Student: The target is a phage head-tail joining protein from an unclassified Bradyrhizobium: MWTKSDLDKLDAAIATGASSVQFGSGDNAHRTEFRSLEQMLTIRRLIIADVYGTTSPVTYVSHTRD

The starting design is an 84-residue minibinder: SNARALIAEMKQQGDPSPKYLVQFIKRVFGGNENPSLDELEEQLKKIEEMREAYEAFPPSPEVRRQLRSVDELKDIVERRIAAQ

Here is the predicted structure of the unmutated complex.
Amino acid sequence: MWTKSDLDKLDAAIATGASSVQFGSGDNAHRTEFRSLEQMLTIRRLIIADVYGTTSPVTYVSHTRD
Amino acid sequence: SNARALIAEMKQQGDPSPKYLVQFIKRVFGGNENPSLDELEEQLKKIEEMREAYEAFPPSPEVRRQLRSVDELKDIVERRIAAQ
């Protein structure tokens, strides 16, 4: 499960041009290496959904014409 | 930073490819690990300018992808401002 701390780490990496991010803490820590900005932003979207979404898997944002 | 010159070049070339966004990140963020509030607000201003530039392109899947990425960069900066 993603956390707000994971989001903070990923945002800092994007802003500094780092390609490797250590997610998690303690025994659950793991390092992920990214190959592109698009890959980092894709993962960022998943983290956002976990951190801000709790029980609404069908909740929609209103972009019917993007 | 020459973010404005990069935006002008993108508009002149009519090229919505991701290469301009990658260069934009380098020029706007500059690899600064700990920007001040003033620097974060300037980054946000530049991101809005980039957003407007992409919105001026004819709609396409590529333009929509870049607009999504620009909005995500805006969120990164806004979260860093809120963490001040």
């Amino acid at each position: 499960m993603w956390t707000k701390s994971d989001l903070d780490k990923l945002d800092a990496a994007i802003a500094t041009g780092a390609s490797s991010v250590q997610f998690g803490s303690g025994d659950n820590a793991h390092r992920t290496e990214f190959r592109s900005l698009e890959q980092m932003l894709t993962i960022r979207r998943l983290i956002i959904a976990d951190v801000y979404g709790t029980t609404s898997p069908v909740t929609y944002v209103s972009h019917t014409r993007d | 930073s020459n973010a404005r010159a990069l935006i002008a070049e993108m508009k002149q070339q009519g090229d919505p490819s991701p290469k301009y966004l990658v260069q934009f990140i380098k020029r706007v963020f500059g690899g600064n690990e700990n920007p001040s509030l003033d620097e974060l607000e300037e980054q946000l201003k530049k991101i809005e300018e980039m957003r407007e530039a992409y919105e001026a392109f004819p709609p396409s899947p590529e333009v929509r992808r870049q607009l999504r990425s620009v909005d995500e960069l805006k969120d990164i900066v806004e979260r860093r401002i809120a963490a001040q």

Where do they meet?

Tutor: On a helical surface of the target, where Leu7, Ile14, Ala15, Leu37 and Leu41 offer nonpolar packing among acidic Asp8, Asp11 and Glu38 and basic Arg44 and Arg45. The binder mainly uses its fourth helix, helped by its second. Every structure and outcome here is computed, and none has been confirmed by experiment.

Student: Is Glu72→Met with Arg80→Tyr an upgrade over the starting binder?

Tutor: No, it's a large predicted downgrade. In the fourth helix, Glu72 lies against target Leu41 and forms a salt bridge with target Arg45, while Arg80 rests on target Ala15. The variant has no reliable pose, and neither replacement can be blamed alone.

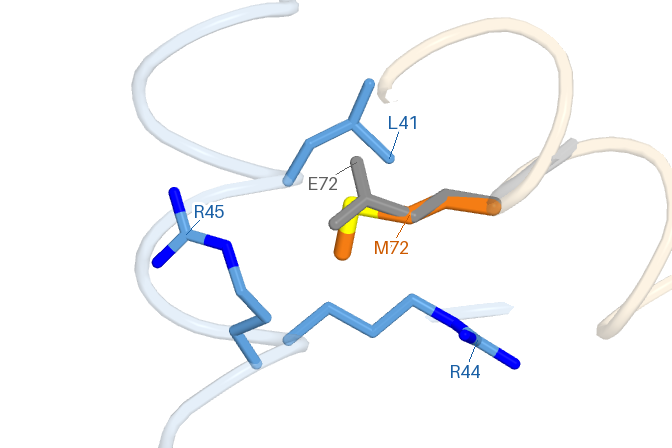
Glu72→Met laid onto the earlier pose, with the old side chain gray, the new one orange, and target Leu41, Arg44 and Arg45 blue. The close-ups each come from a single predicted structure, whose polar contacts are dashed; the discussion ignores those that don't recur across predictions.

Student: What does Arg80→Pro alone do to affinity?

Tutor: It sharply lowers predicted affinity. Where arginine meets target Ala15, proline leaves the whole docking uncertain. Proline lacks a backbone hydrogen-bond donor, so it may disrupt the helix.

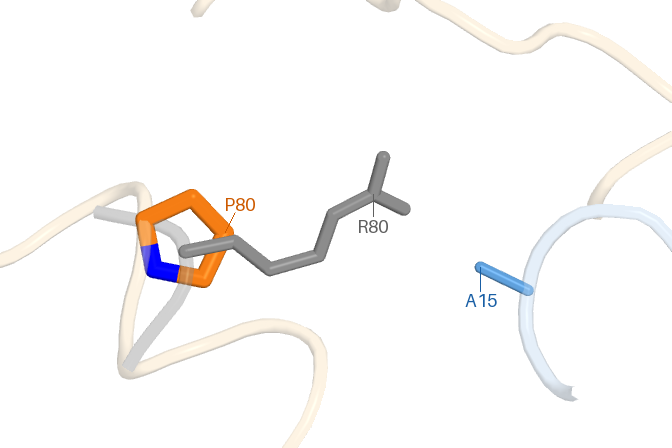
Arg80→Pro beside target Ala15.

Student: Is the Arg79→Lys variant a stronger binder than the start?

Tutor: No, it's predicted to be weaker. Arg79, also in the fourth helix, touches target Leu7 and bridges to both Asp8 and Asp11. Lysine loses all three contacts yet stays near the target's positive Arg44. Charge alone seems insufficient: arginine's broad guanidinium group probably spans the two acids better.

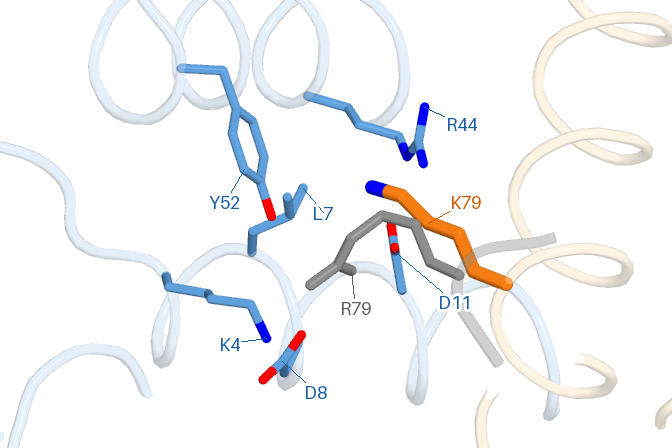
Arg79→Lys with target Leu7, Asp8, Asp11 and Arg44.

Student: Is Ser69→His an upgrade or a downgrade?

Tutor: A predicted upgrade, and it becomes the best design so far. From the fourth helix, serine only grazes target Leu41, whereas histidine settles against both Leu41 and Glu38. The ring likely fills space that serine leaves empty.

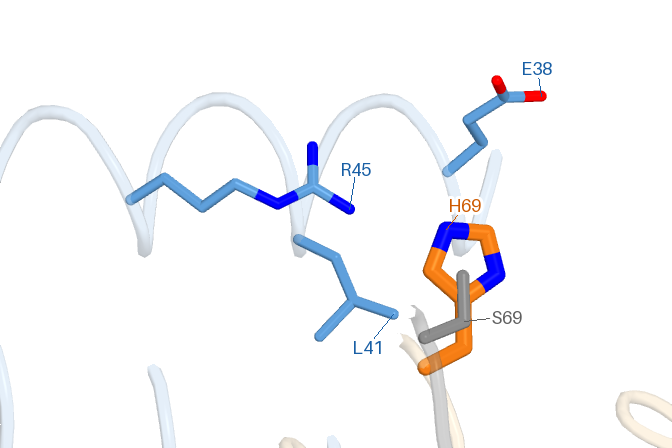
Ser69→His with target Glu38, Leu41 and Arg45.

Student: With His69 carried forward, does binding rise after Arg79→Glu?

Tutor: No, modelled binding falls steeply. The bridges to target Asp8 and Asp11 vanish, and the binder takes a different pose, pairing Glu79 with target Arg45. The two aspartates probably repel the new negative charge.

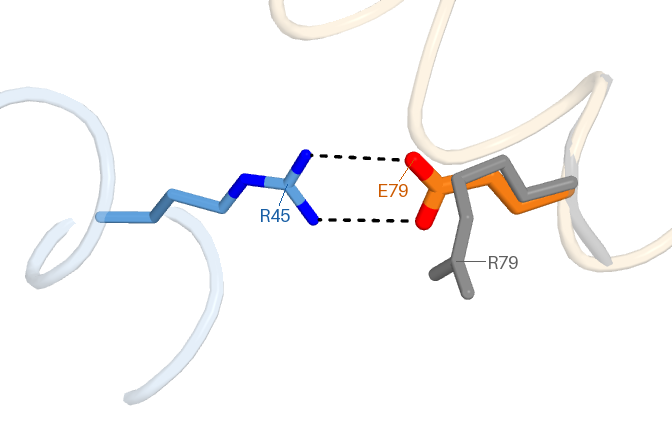
Arg79→Glu with target Arg45, the old binder laid onto the new pose.

Student: Is Glu72→Trp an upgrade over the best design so far?

Tutor: No, the prediction is a large downgrade. Glutamate lies against target Leu41 and Arg45 and pairs with the latter's charge; with tryptophan, no dependable pose emerges. Lost charge, added bulk or both could be responsible.

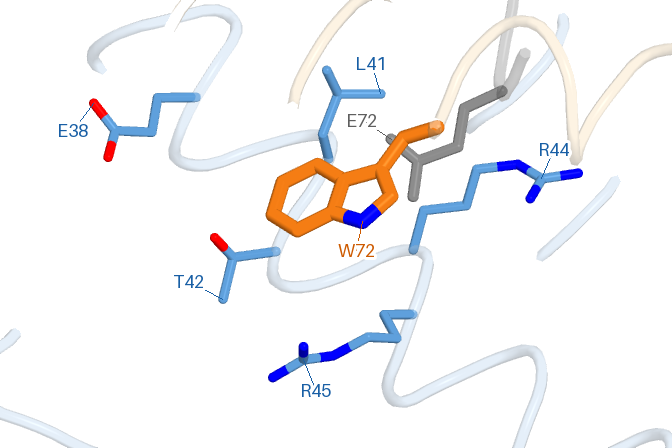
Glu72→Trp with target Glu38, Leu41, Arg44 and Arg45.

Student: Tell me what His69→Tyr does to affinity.

Tutor: It lowers computed affinity, so His69 stays. Tyrosine keeps histidine's packing against target Glu38 and Leu41 and even adds a hydrogen bond to Glu38. The contacts don't explain the drop, and an extra hydrogen bond is no guarantee of improvement.

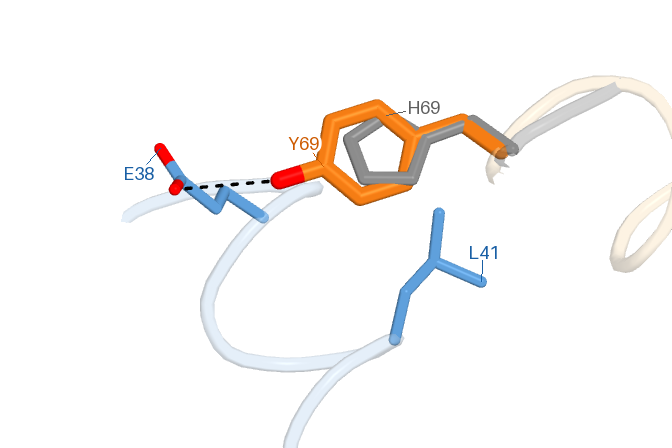
His69→Tyr with target Glu38 and Leu41, the old binder laid onto the new pose.

Student: Does Glu72→Tyr make a stronger binder?

Tutor: No, it's expected to be far weaker. Neutral tyrosine cannot reproduce glutamate's salt bridge to target Arg45, and the binder's placement becomes uncertain. As with tryptophan, a large ring seems a poor substitute for an acid here.

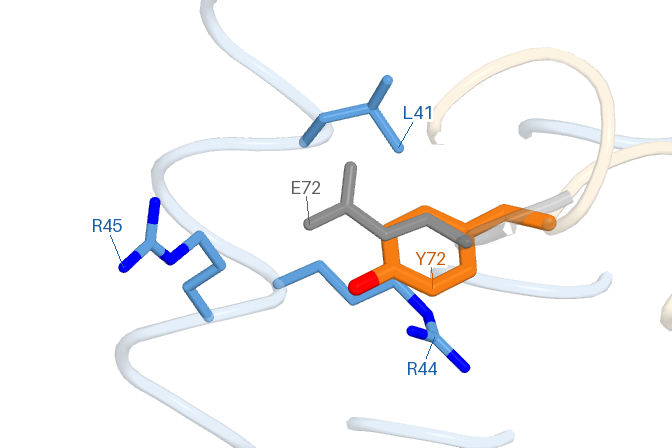
Glu72→Tyr with target Leu41, Arg44 and Arg45.

Student: Is Ile76→Leu with Arg80→Met an upgrade or a downgrade?

Tutor: A large predicted downgrade, with no trustworthy pose. Ile76 nestles among target Asp11, Ile14 and Arg44, while Arg80 by now only brushes target Ala15. Leucine branches differently from isoleucine and might fit poorly, but its effect can't be separated from methionine's.

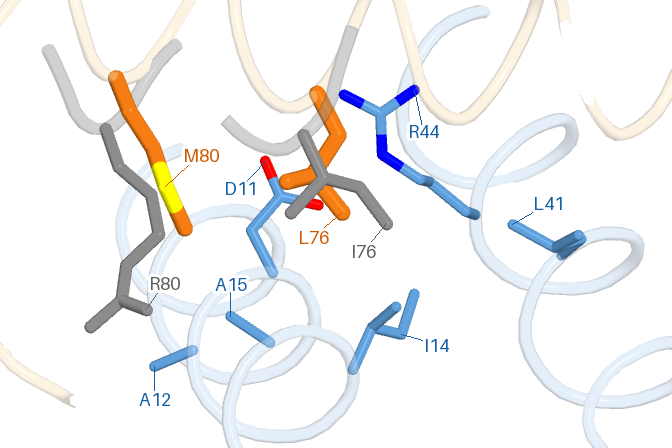
Ile76→Leu and Arg80→Met with target Asp11, Ile14, Ala15 and Arg44.

Student: Does binding rise after Arg68→Tyr, Ile76→Tyr, Arg79→Leu and Arg80→Met?

Tutor: No, predicted binding falls a long way, and the docking is unresolved. Replacing Arg68 removes a like charge near target Arg45, but the design also gives up Arg79's salt bridges and puts a bulky ring in Ile76's place. Those costs plausibly outweigh any relief.

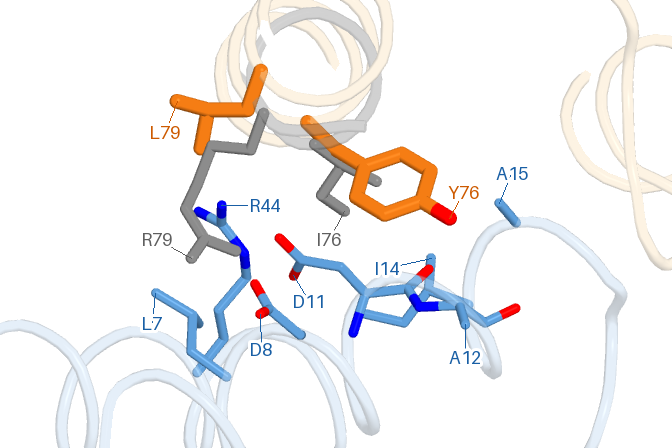
Arg79→Leu and Ile76→Tyr laid onto the earlier pose, with target Asp8, Asp11, Ile14 and Arg44.

Student: Is the combination of Ser17→Ala, Glu33→Pro, Lys46→Asp and Glu72→Asp an upgrade?

Tutor: Yes, a predicted upgrade, and all four join His69 in the best design so far. Asp72 keeps the salt bridge to target Arg45 and the contact with Leu41, though it loses glutamate's packing against Arg45. Binder positions 17, in a loop, and 46, in the third helix, have no consistent target contact before or after, and loop position 33 skims target Thr16 either way. A shorter acid is evidently tolerated at 72, but the contacts don't reveal the source of the gain.

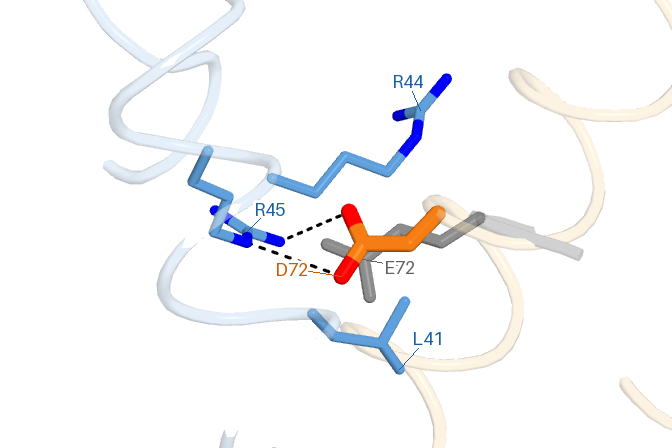
Glu72→Asp with target Leu41, Arg44 and Arg45.

Student: What do Val22→Ala, Arg68→Asp, Leu73→Lys and Arg79→Trp do to affinity?

Tutor: They greatly lower modelled affinity and leave no reliable pose. Beforehand, Val22 meets target Leu37, Arg68 lies along target Arg45, Leu73 grazes target Ile14, and Arg79 holds the two target aspartates. Losing nonpolar packing and losing salt bridges may both contribute.

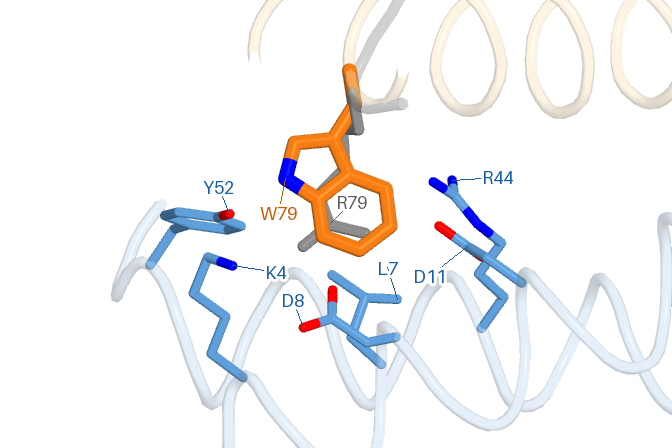
Arg79→Trp laid onto the earlier pose, with target Lys4, Leu7, Asp8 and Asp11.

Student: Is the binder stronger with Ile25→Phe, Asp75→Phe, Arg79→Ile and Arg80→Val?

Tutor: No, it's predicted to be far weaker, and can't be placed with confidence. Ile25 normally rests on target Leu37, and Arg80 brushes target Ala15. Asp75 pairs with target Arg44, and Arg79 with target Asp8 and Asp11. Nonpolar replacements probably leave those charges without partners, though no single cause is isolated.

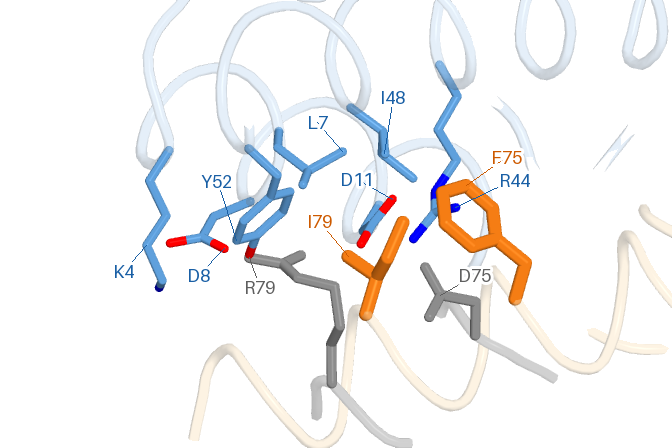
Arg79→Ile and Asp75→Phe laid onto the earlier pose, with target Asp8, Asp11 and Arg44.

Student: Is Asp75→Leu with Arg79→Ala an upgrade or a downgrade?

Tutor: A large computed downgrade, again without a dependable pose. Both new residues suit a helix, but neither can supply the salt bridges to target Arg44, Asp8 and Asp11. That suggests this charged network helps position the binder.

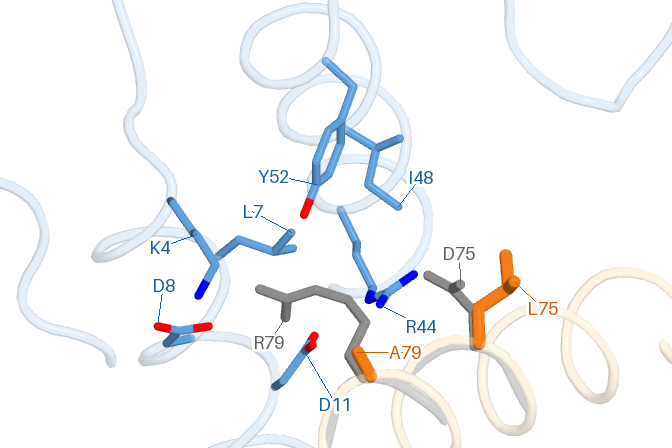
Arg79→Ala and Asp75→Leu laid onto the earlier pose, with target Asp8, Asp11 and Arg44.

Student: Does binding rise after Arg79→Phe alone?

Tutor: No, predicted binding drops sharply. The ring finds packing against target Arg44, Ile48 and Tyr52, but abandons Leu7, Asp8 and Asp11. Even with a like charge removed from beside target Lys4 and Arg44, the new packing apparently cannot repay the lost bridges.

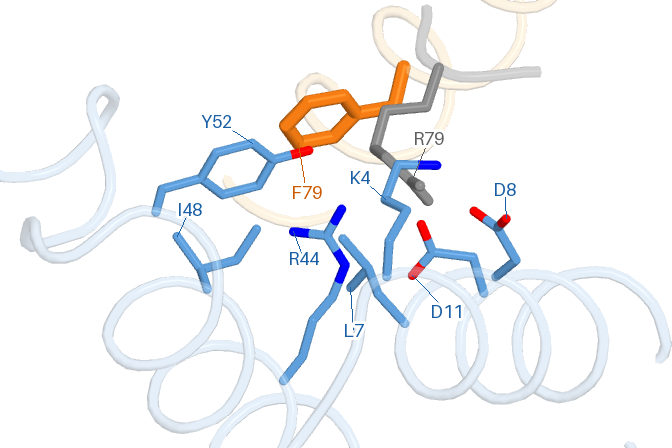
Arg79→Phe with target Asp8, Asp11, Arg44, Ile48 and Tyr52.

Student: Are Arg68→Glu, His69→Phe, Asp75→Phe and Ile76→Val together an upgrade?

Tutor: No, a large predicted downgrade, with the docking left in doubt. Glu68 could in principle attract the nearby target Arg45. However, the design forfeits Asp75's bridge to target Arg44, changes the ring against target Leu41 and shortens the side chain against target Ile14. Any of the four might contribute.

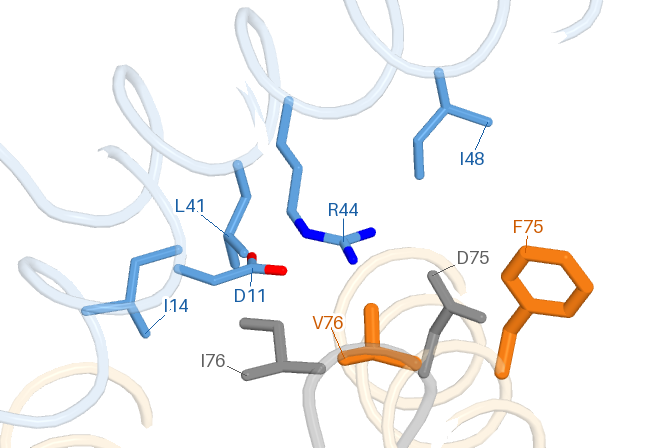
Ile76→Val and Asp75→Phe with target Asp11, Ile14, Arg44 and Ile48.

Student: Tell me what Ile25→Val with Ala56→Gly does to affinity.

Tutor: It raises predicted affinity, and both are kept. In the second helix, valine meets target Leu37 as isoleucine does, while position 56, in the third, has no lasting target contact either way. Elsewhere, binder Phe29 gains packing against target Ile14, and binder Arg68 gains a backbone hydrogen bond to target Arg45. The helices may settle a little differently, but neither replacement earns the credit alone.

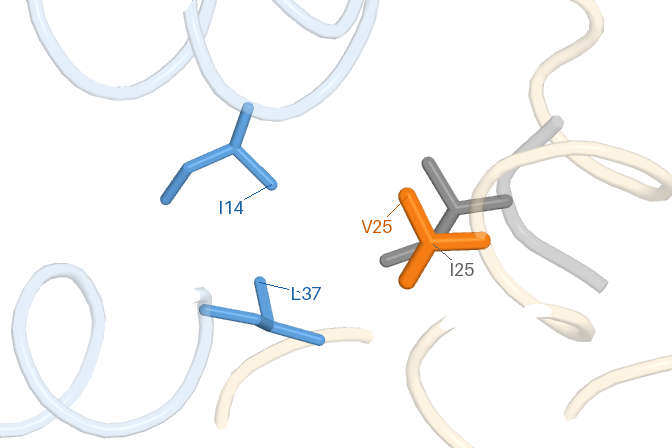
Ile25→Val with target Ile14 and Leu37.

Student: Which design is best overall?

Tutor: That one, which is predicted to bind far better than the start: SNARALIAEMKQQGDPAPKYLVQFVKRVFGGNPNPSLDELEEQLKDIEEMREAYEGFPPSPEVRRQLRHVDDLKDIVERRIAAQ

It carries Ser17→Ala, Ile25→Val, Glu33→Pro, Lys46→Asp, Ala56→Gly, Ser69→His and Glu72→Asp, and its interface is modelled with confidence.

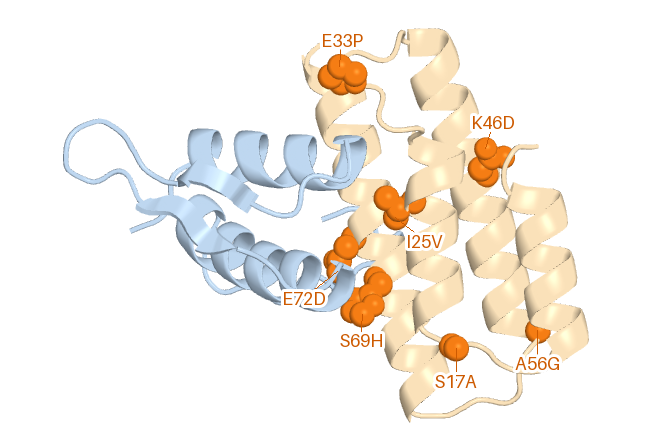
The whole final complex, with the target pale blue, the binder pale orange and side chains that differ from the start as orange spheres.

Student: So what does this target want from a binder?

Tutor: The predictions favor a helix whose charges complement the target's. The clearest case is arginine at 79, facing target Asp8 and Asp11, where even lysine falls short. They also favor an acid at 72 for target Arg45 and, judging only from combined replacements, aspartate at 75 for target Arg44 and isoleucine at 76 against target Ile14.

At 69 they favor histidine over serine or tyrosine, against target Glu38 and Leu41. In the best design, binder Arg65 also pairs with that glutamate and Leu73 meets that leucine, while nonpolar Val22 and Val25 cover target Leu37 and Phe29 covers target Ile14 and Ala15.

They disfavor proline at 80, a reversed charge at 79, and trading the salt bridges at 72 or 79 for aromatic or other nonpolar side chains.